# Fitting a helical minibinder to a MoaD family protein

This site on a MoaD family protein from Halanaerobiales posed a mixed chemical problem. Aromatic and aliphatic side chains on its strands lay beside loops rich in glycine and serine, so a binder had to cover nonpolar surface while accommodating exposed polar groups.

Target sequence: MALIVKFYSLFKINLKSPGVEYELEGETTISKLIKKLDQDFDGYFSQKLLESDGSIAPGSIILVNGHNVIHLEGLETKIDNQDTVTLFPPSAGG

Starting minibinder, 94 residues: QRYIERLARYIRRYAKIIRKIRKKIRKAYEAGDKKIFKYLSDLIKLLRREFPYLENYIENLEEIRAQLKANPDDVSEDELDAFIAAALDGIENQ

Here is the predicted structure of the unmutated complex.
């Protein structure tokens, strides 16, 4: 049983990876997941997904089981094993 | 109250149209049909016209369309369909 994190678009291409799986010790949040991803990917995900004030970057898309977290509890949206988190980076303009 | 009801009918109408385009995209992808680019362009135009506040979804759809043209093996059907479903969810939960 694992939390599935899917990397789409430039995340998938640049990291040459479709995603990662984490076995959680219990319920966590999107905020904590991004910190875990930063540890594993040298700060790459917070750089792309968050503004400097810690809010979600306007062009990024974070889905929990297909639902954008901006329609849930944002970075405090709760996740656990067997959930799927999908990450799209902000696209470059144009 | 009447504004809310009118908005709900507007959203339901366009959600039905988007679901039809989603099905056409899925069928075209499975068949290797070049009409998929027309269907993606139709979807992008509709979103820009009727739901411009979904700019991050629109920009990502444009990037997915470009990737599908350049490197079709880099865009899975599941990635494309999940993204369209997420955009539809964003419309229906506004």
């Amino acid at each position: 049983m694992a939390l599935i994190v899917k990397f789409y678009s430039l995340f998938k291409i640049n990291l040459k990876s479709p995603g990662v799986e984490y076995e959680l010790e219990g319920e966590t949040t999107i905020s904590k997941l991004i910190k875990k991803l930063d540890q594993d990917f040298d700060g790459y995900f917070s750089q792309k997904l968050l503004e400097s004030d810690g809010s979600i970057a306007p062009g990024s898309i974070i889905l929990v089981n297909g639902h954008n977290v901006i329609h849930l509890e944002g970075l405090e949206t709760k996740i656990d094993n067997q959930d799927t988190v999908t990450l799209f980076p902000p696209s470059a303009g144009g | 109250q009447r504004y809310i009801e009118r908005l709900a009918r507007y959203i339901r109408r366009y959600a039905k149209i988007i679901r039809k385009i989603r099905k056409k995209i899925r069928k075209a992808y499975e068949a290797g049909d070049k009409k998929i680019f027309k269907y993606l362009s139709d979807l992008i135009k509709l979103l820009r016209r009727e739901f411009p506040y979904l700019e991050n979804y629109i920009e990502n759809l444009e990037e997915i369309r470009a990737q599908l043209k350049a490197n079709p093996d880099d865009v899975s059907e599941d990635e494309l369909d999940a993204f369209i479903a997420a955009a539809l969810d964003g419309i229906e939960n506004q």

A script chose the edits and applied them to the parent sequence, meaning the best design so far. All structures and outcomes here were predicted by a model, and none was checked by experiment. Residues are the binder's unless assigned to the target.

## 1. E79->M

E79->M, in helix 4, lowered predicted affinity. E79 had packed against target Y8, hydrogen-bonded to the backbone of target S9 and formed a salt bridge with target K12. The variant could not be placed reliably, plausibly because methionine can supply neither polar interaction.

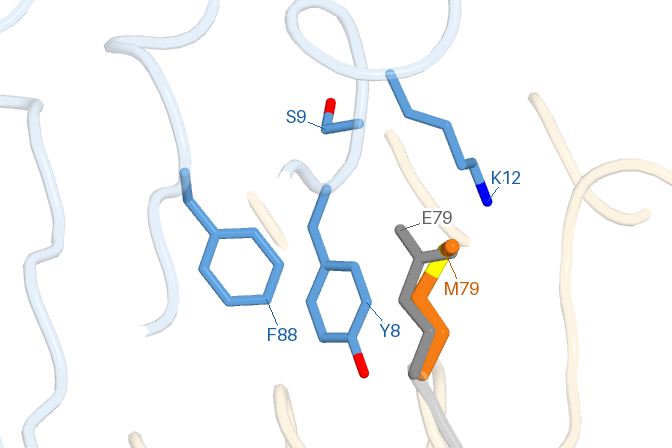
E79->M overlaid on the parent pose near target Y8, S9, K12 and F88, with the old side chain gray, the new one orange and target residues blue. The close-ups each come from a single predicted structure, whose polar contacts are dashed; some don't hold up in repeat predictions, and the text doesn't count them.

## 2. E63->I/E79->M/F83->L

The variant E63->I/E79->M/F83->L scored below the parent sequence, and its pose was uncertain. E63, in helix 3, had made no steady contact, while F83, in helix 4, had rested on target I61 and F88. Losing the E79 carboxylate again may have been enough to explain the decline.

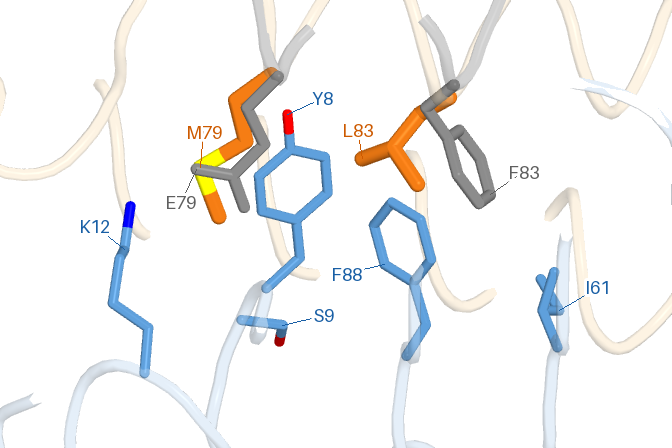
E79->M and F83->L overlaid on the parent pose, with target Y8, S9, K12, I61 and F88.

## 3. Q67->G

With Q67->G, in helix 3, the modelled interaction got weaker. Glutamine had only grazed target I13, yet the variant had no dependable binding pose. That faint contact did little to explain the result.

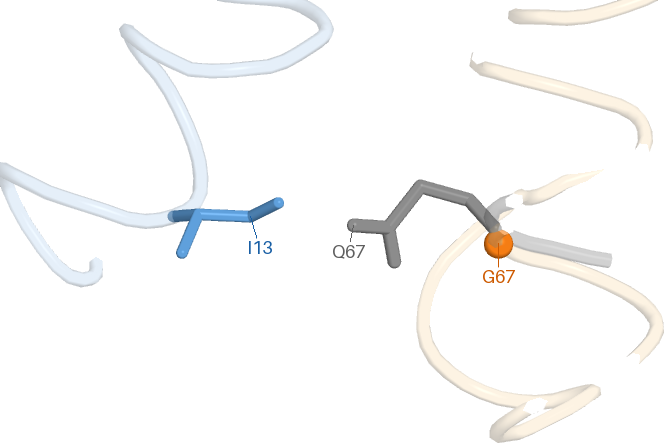
Q67->G beside target I13.

## 4. Q67->I

Q67->I also gave a poorer predicted binder. Isoleucine could in principle pack against target I13, but no clear pose emerged. Since both removing the side chain and making it nonpolar hurt, glutamine's reach or its amide may have mattered.

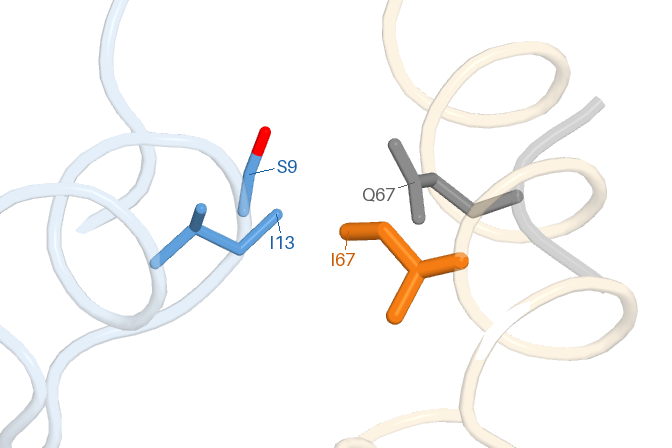
Q67->I near target S9 and I13.

## 5. F83->L/N93->H

Predicted affinity rose sharply with F83->L/N93->H, both in helix 4, and this variant became the parent sequence. L83 kept the contact with target F88 but gave up target I61, while H93 packed against target H71, which asparagine had only brushed. In helix 3, N60 now met target I61 and F88, and E63 met target L10. The smaller leucine may have let that helix settle closer, although neither edit was tested alone.

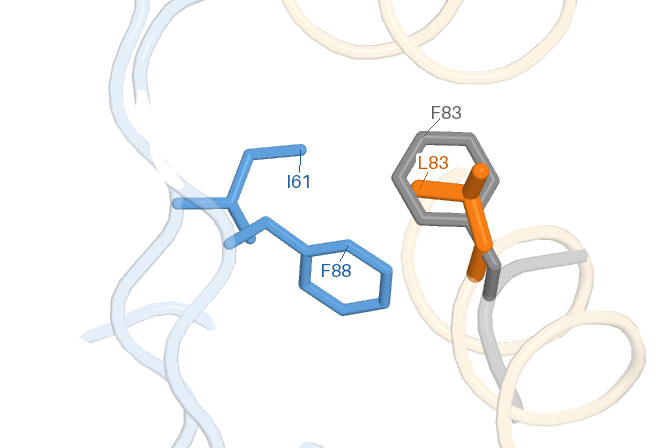
F83->L with target I61 and F88.

## 6. Q67->H

Q67->H scored far below the new parent sequence. By now Q67 hydrogen-bonded to target S9 and lay against target I13. Histidine kept only the latter contact, and packing was also lost between N60 and target I61 and between E63 and target L10. Its rigid ring probably could not position a polar atom as the flexible amide had.

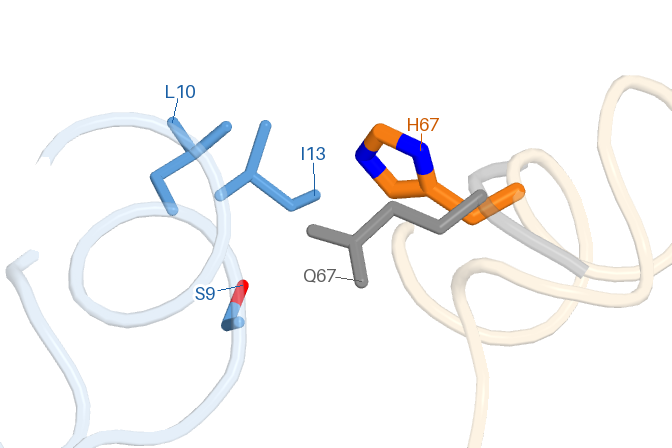
Q67->H near target S9, L10 and I13.

## 7. Y57->R/N60->D/D78->E

The modelled interaction got much weaker with Y57->R/N60->D/D78->E, leaving no reliable pose. In helix 3, Y57 had covered target I61 and hydrogen-bonded to target N68, and N60 had touched target I61 and F88. D78, in helix 4, had hardly reached target Y8. Placing new charges against the nonpolar patch was a likely cost, but the edits were not separated.

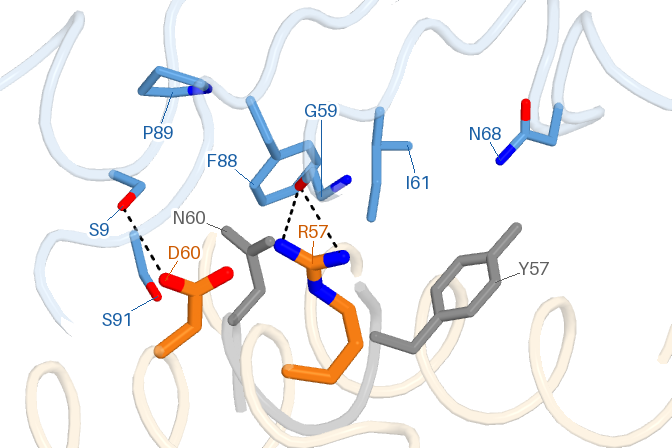
Y57->R and N60->D among target residues including I61, N68 and F88.

## 8. E63->A

E63->A reduced predicted affinity. Glutamate had leaned on target L10, whereas alanine made no steady contact. The methylene groups of a charged side chain can provide packing, and alanine was presumably too short to replace them.

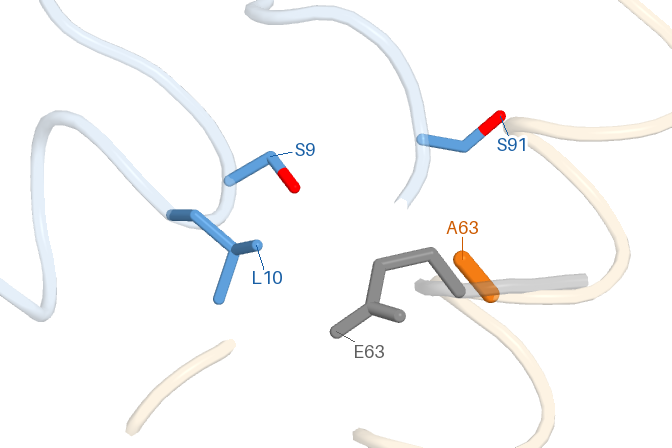
E63->A with target S9, L10 and S91.

## 9. G90->F

G90->F, in helix 4, produced a better predicted binder and was carried forward. Glycine had scarcely touched target H71, but the phenyl ring lay against target N68, I70 and H71, apparently covering unused surface. Elsewhere, N60 exchanged its contact with target I61 for a hydrogen bond to the backbone of target P89.

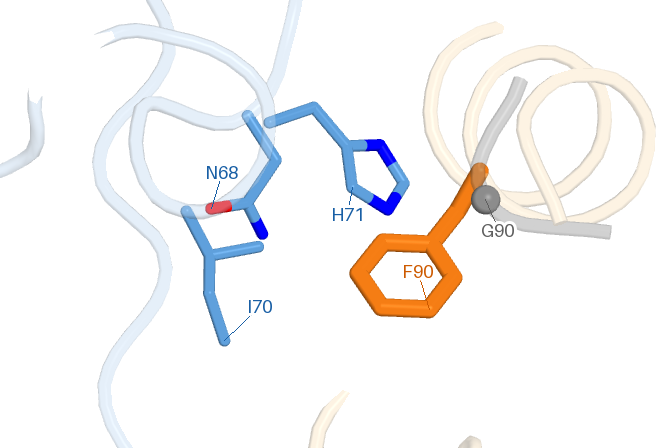
G90->F beside target N68, I70 and H71.

## 10. Q67->H

On the updated parent sequence, Q67->H weakened the modelled interaction. Histidine again stayed against target I13 without bonding to target S9, and N60 lost its bond to target P89. The repeat suggested that glutamine helped to position the rest of helix 3.

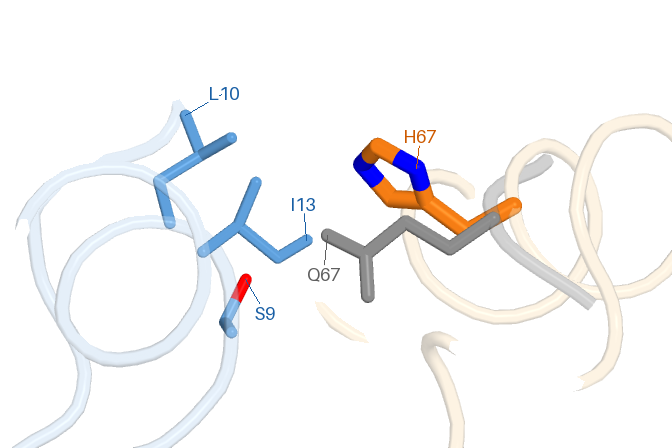
Q67->H with target S9, L10 and I13.

## 11. Q67->M/E79->D

Predicted affinity fell steeply with Q67->M/E79->D. Methionine, lacking the amide, only skimmed target S9 and I13. Aspartate kept the packing with target Y8 and the salt bridge with target K12 but missed the backbone of target S9, perhaps because it is one carbon shorter. Bonds from N60 to target P89 and from D74 to target K12 also disappeared. Either edit could have contributed.

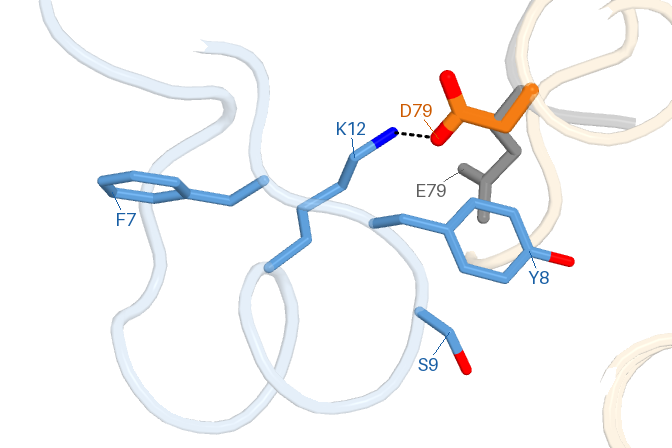
E79->D near target F7, Y8, S9 and K12.

## 12. N56->F/E59->P/S76->I

N56->F/E59->P/S76->I made a much poorer predicted binder. N56, in helix 3, had contacted target G59 and I61 and bonded to the backbone of target S60; phenylalanine lay on target P58 and G59 instead. P59 still touched target S91, and loop position 76 remained at the fringe of target K12. N60, E63 and Q67 all lost interactions, consistent with helix 3 being bent by proline or displaced by the bulky ring.

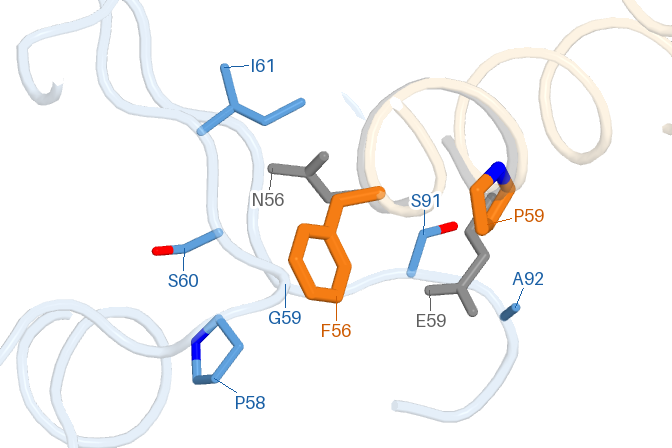
N56->F and E59->P with target P58, G59, S60, I61, S91 and A92.

## 13. E59->N/F90->A

E59->N/F90->A left predicted affinity about unchanged and was not kept. Glutamate had simply rested against target S91, whereas N59 bonded to that residue's backbone and packed along target S91, A92 and G93. E62 also reached target G93, and N60 regained target I61. A90, however, retained only a faint touch on target H71. A gain at the loop may have offset the loss of the ring.

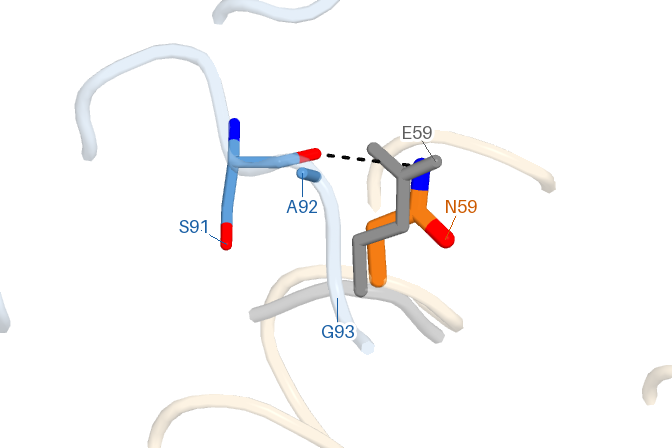
E59->N alongside target S91, A92 and G93.

## 14. A15->S/N56->A/E59->N

The variant A15->S/N56->A/E59->N scored above the parent sequence and replaced it. N59 made the same contacts with target S91, A92 and G93, this time with F90 present. A56 stayed against target G59 and I61 without the bond to target S60, and position 15, in helix 1, had no steady contact before or after. An amide suits exposed backbone, making N59 a plausible contributor, though its effect was never isolated.

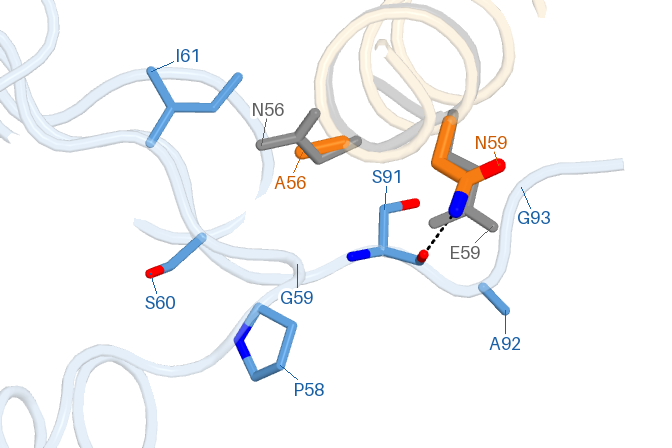
N56->A and E59->N near target P58 to I61 and S91 to G93.

## 15. L80->I

L80->I, in helix 4, scored about level with the parent sequence, which was retained. Neither isomer made a steady target contact. H93 lost its packing with target H71 at no evident cost.

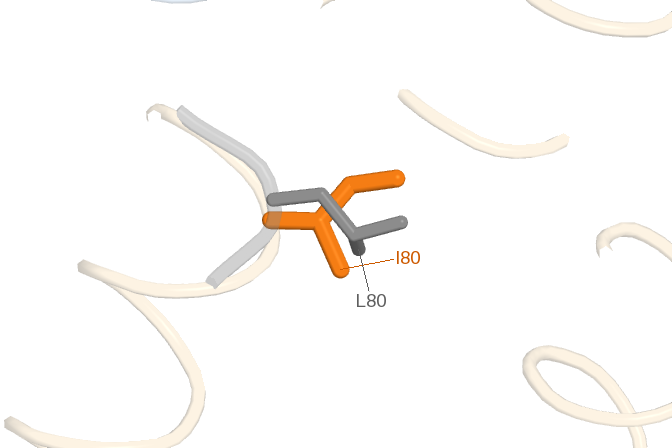
L80->I, with no target residue close enough to be drawn.

## 16. E63->A/Q67->H

Combining E63->A/Q67->H made the modelled interaction weaker. Alanine let go of target L10, histidine held target I13 but lost the bond to target S9, and N60 no longer bonded to target P89. These losses echoed those seen with the single edits.

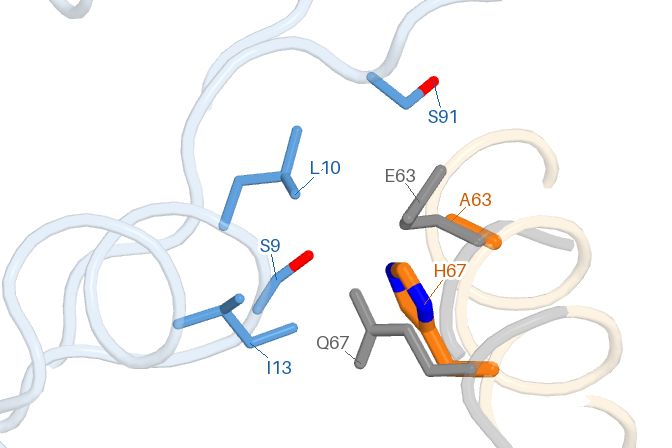
E63->A and Q67->H with target S9, L10, I13 and S91.

## 17. E63->A/Q67->H/D74->L

Predicted affinity fell with E63->A/Q67->H/D74->L. A63 left target L10 and merely brushed target S91, and the bonds from helix 3 to target S9 and P89 were again absent. In the binder loop, L74 preserved packing against target I13 but not the backbone hydrogen bond with target K12. The added hydrophobicity did not rescue the other two edits.

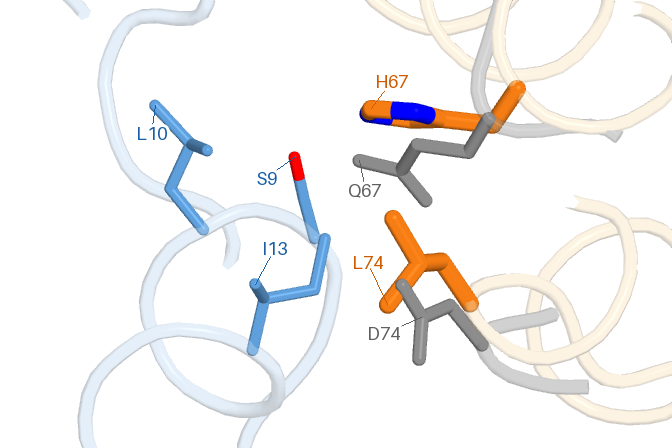
Q67->H and D74->L near target S9, L10 and I13.

## 18. N60->D/E79->L/H93->N

N60->D/E79->L/H93->N scored far below the parent sequence and could not be positioned with confidence. N60 had engaged target F88 and P89, E79 target Y8, S9 and K12, and H93 target H71. Aspartate lacks asparagine's side-chain hydrogen-bond donor, and leucine cannot form a salt bridge. Both were plausible costs, but each edit's share remained unknown.

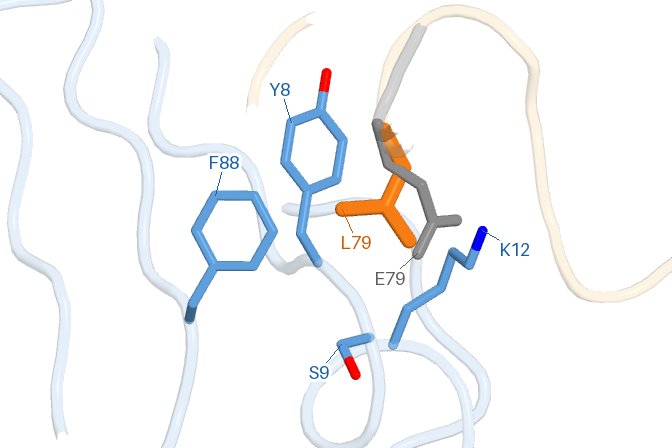
E79->L overlaid on the parent pose, with target Y8, S9, K12 and F88.

## 19. A56->I/L83->Y/F90->M

A56->I/L83->Y/F90->M greatly weakened the modelled interaction. I56 kept target G59 but lost target I61, Y83 stayed on target F88, and M90 met target I70 and H71 where phenylalanine had met N68 and H71. Helix 4 gained contacts, from A82 to target Y8 and from D89 to the backbone of target N68. In helix 3, however, N60 lost target F88 and P89, and E63 lost target L10. Extra bulk at position 56 or 83 may have pushed that helix away.

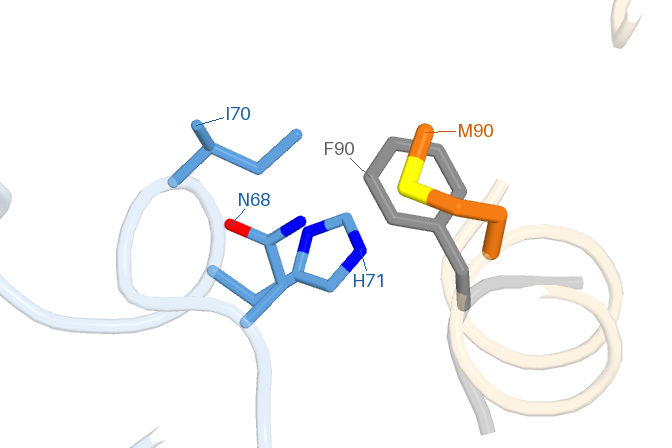
F90->M beside target N68, I70 and H71.

## What the predictions favored

Variant 14 was the best design overall and a far better predicted binder than the start. It carried A15->S/N56->A/E59->N/F83->L/G90->F/N93->H, and its interface was modelled with confidence.

Final sequence: QRYIERLARYIRRYSKIIRKIRKKIRKAYEAGDKKIFKYLSDLIKLLRREFPYLEAYINNLEEIRAQLKANPDDVSEDELDALIAAALDFIEHQ

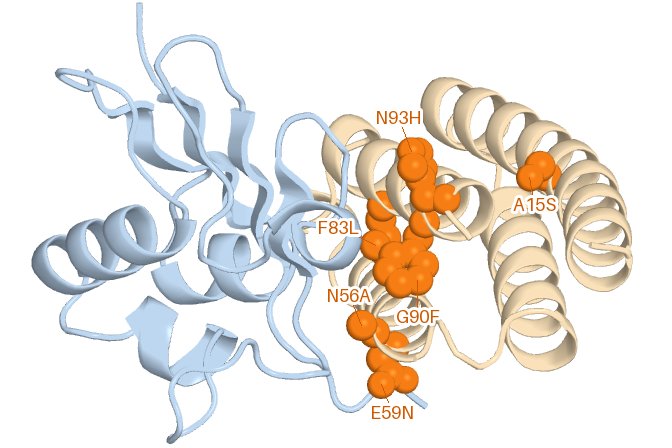
The final complex, with the target pale blue, the binder pale orange and side chains that differ from the start as orange spheres.

Helices 3 and 4 carried the interface, helped by loop residue D74 at target K12 and I13. Along helix 3, the predictions favored neutral amides that both packed and hydrogen-bonded: N59 at target S91 to G93, N60 at target F88 and P89, and Q67 at target S9 and I13. Small A56 and aromatic Y57 covered target I61, E62 met target G93 and G94, and position 63 appeared to need enough length to reach target L10.

Along helix 4, they favored glutamate at 79, with both the charge for target K12 and the reach for the backbone of target S9. The best design placed a medium-sized leucine at 83 against target F88, A86 against target L63, D89 against target H67, and the rings of F90 and H93 around target H71. Of the retained edits, only G90->F was shown to help alone.

The predictions argued against replacing Q67 or E79 and against shortening E63. On the less certain evidence of combined edits, they also disfavored charges at 57 and 60, proline within helix 3, and added bulk at 56 or 83.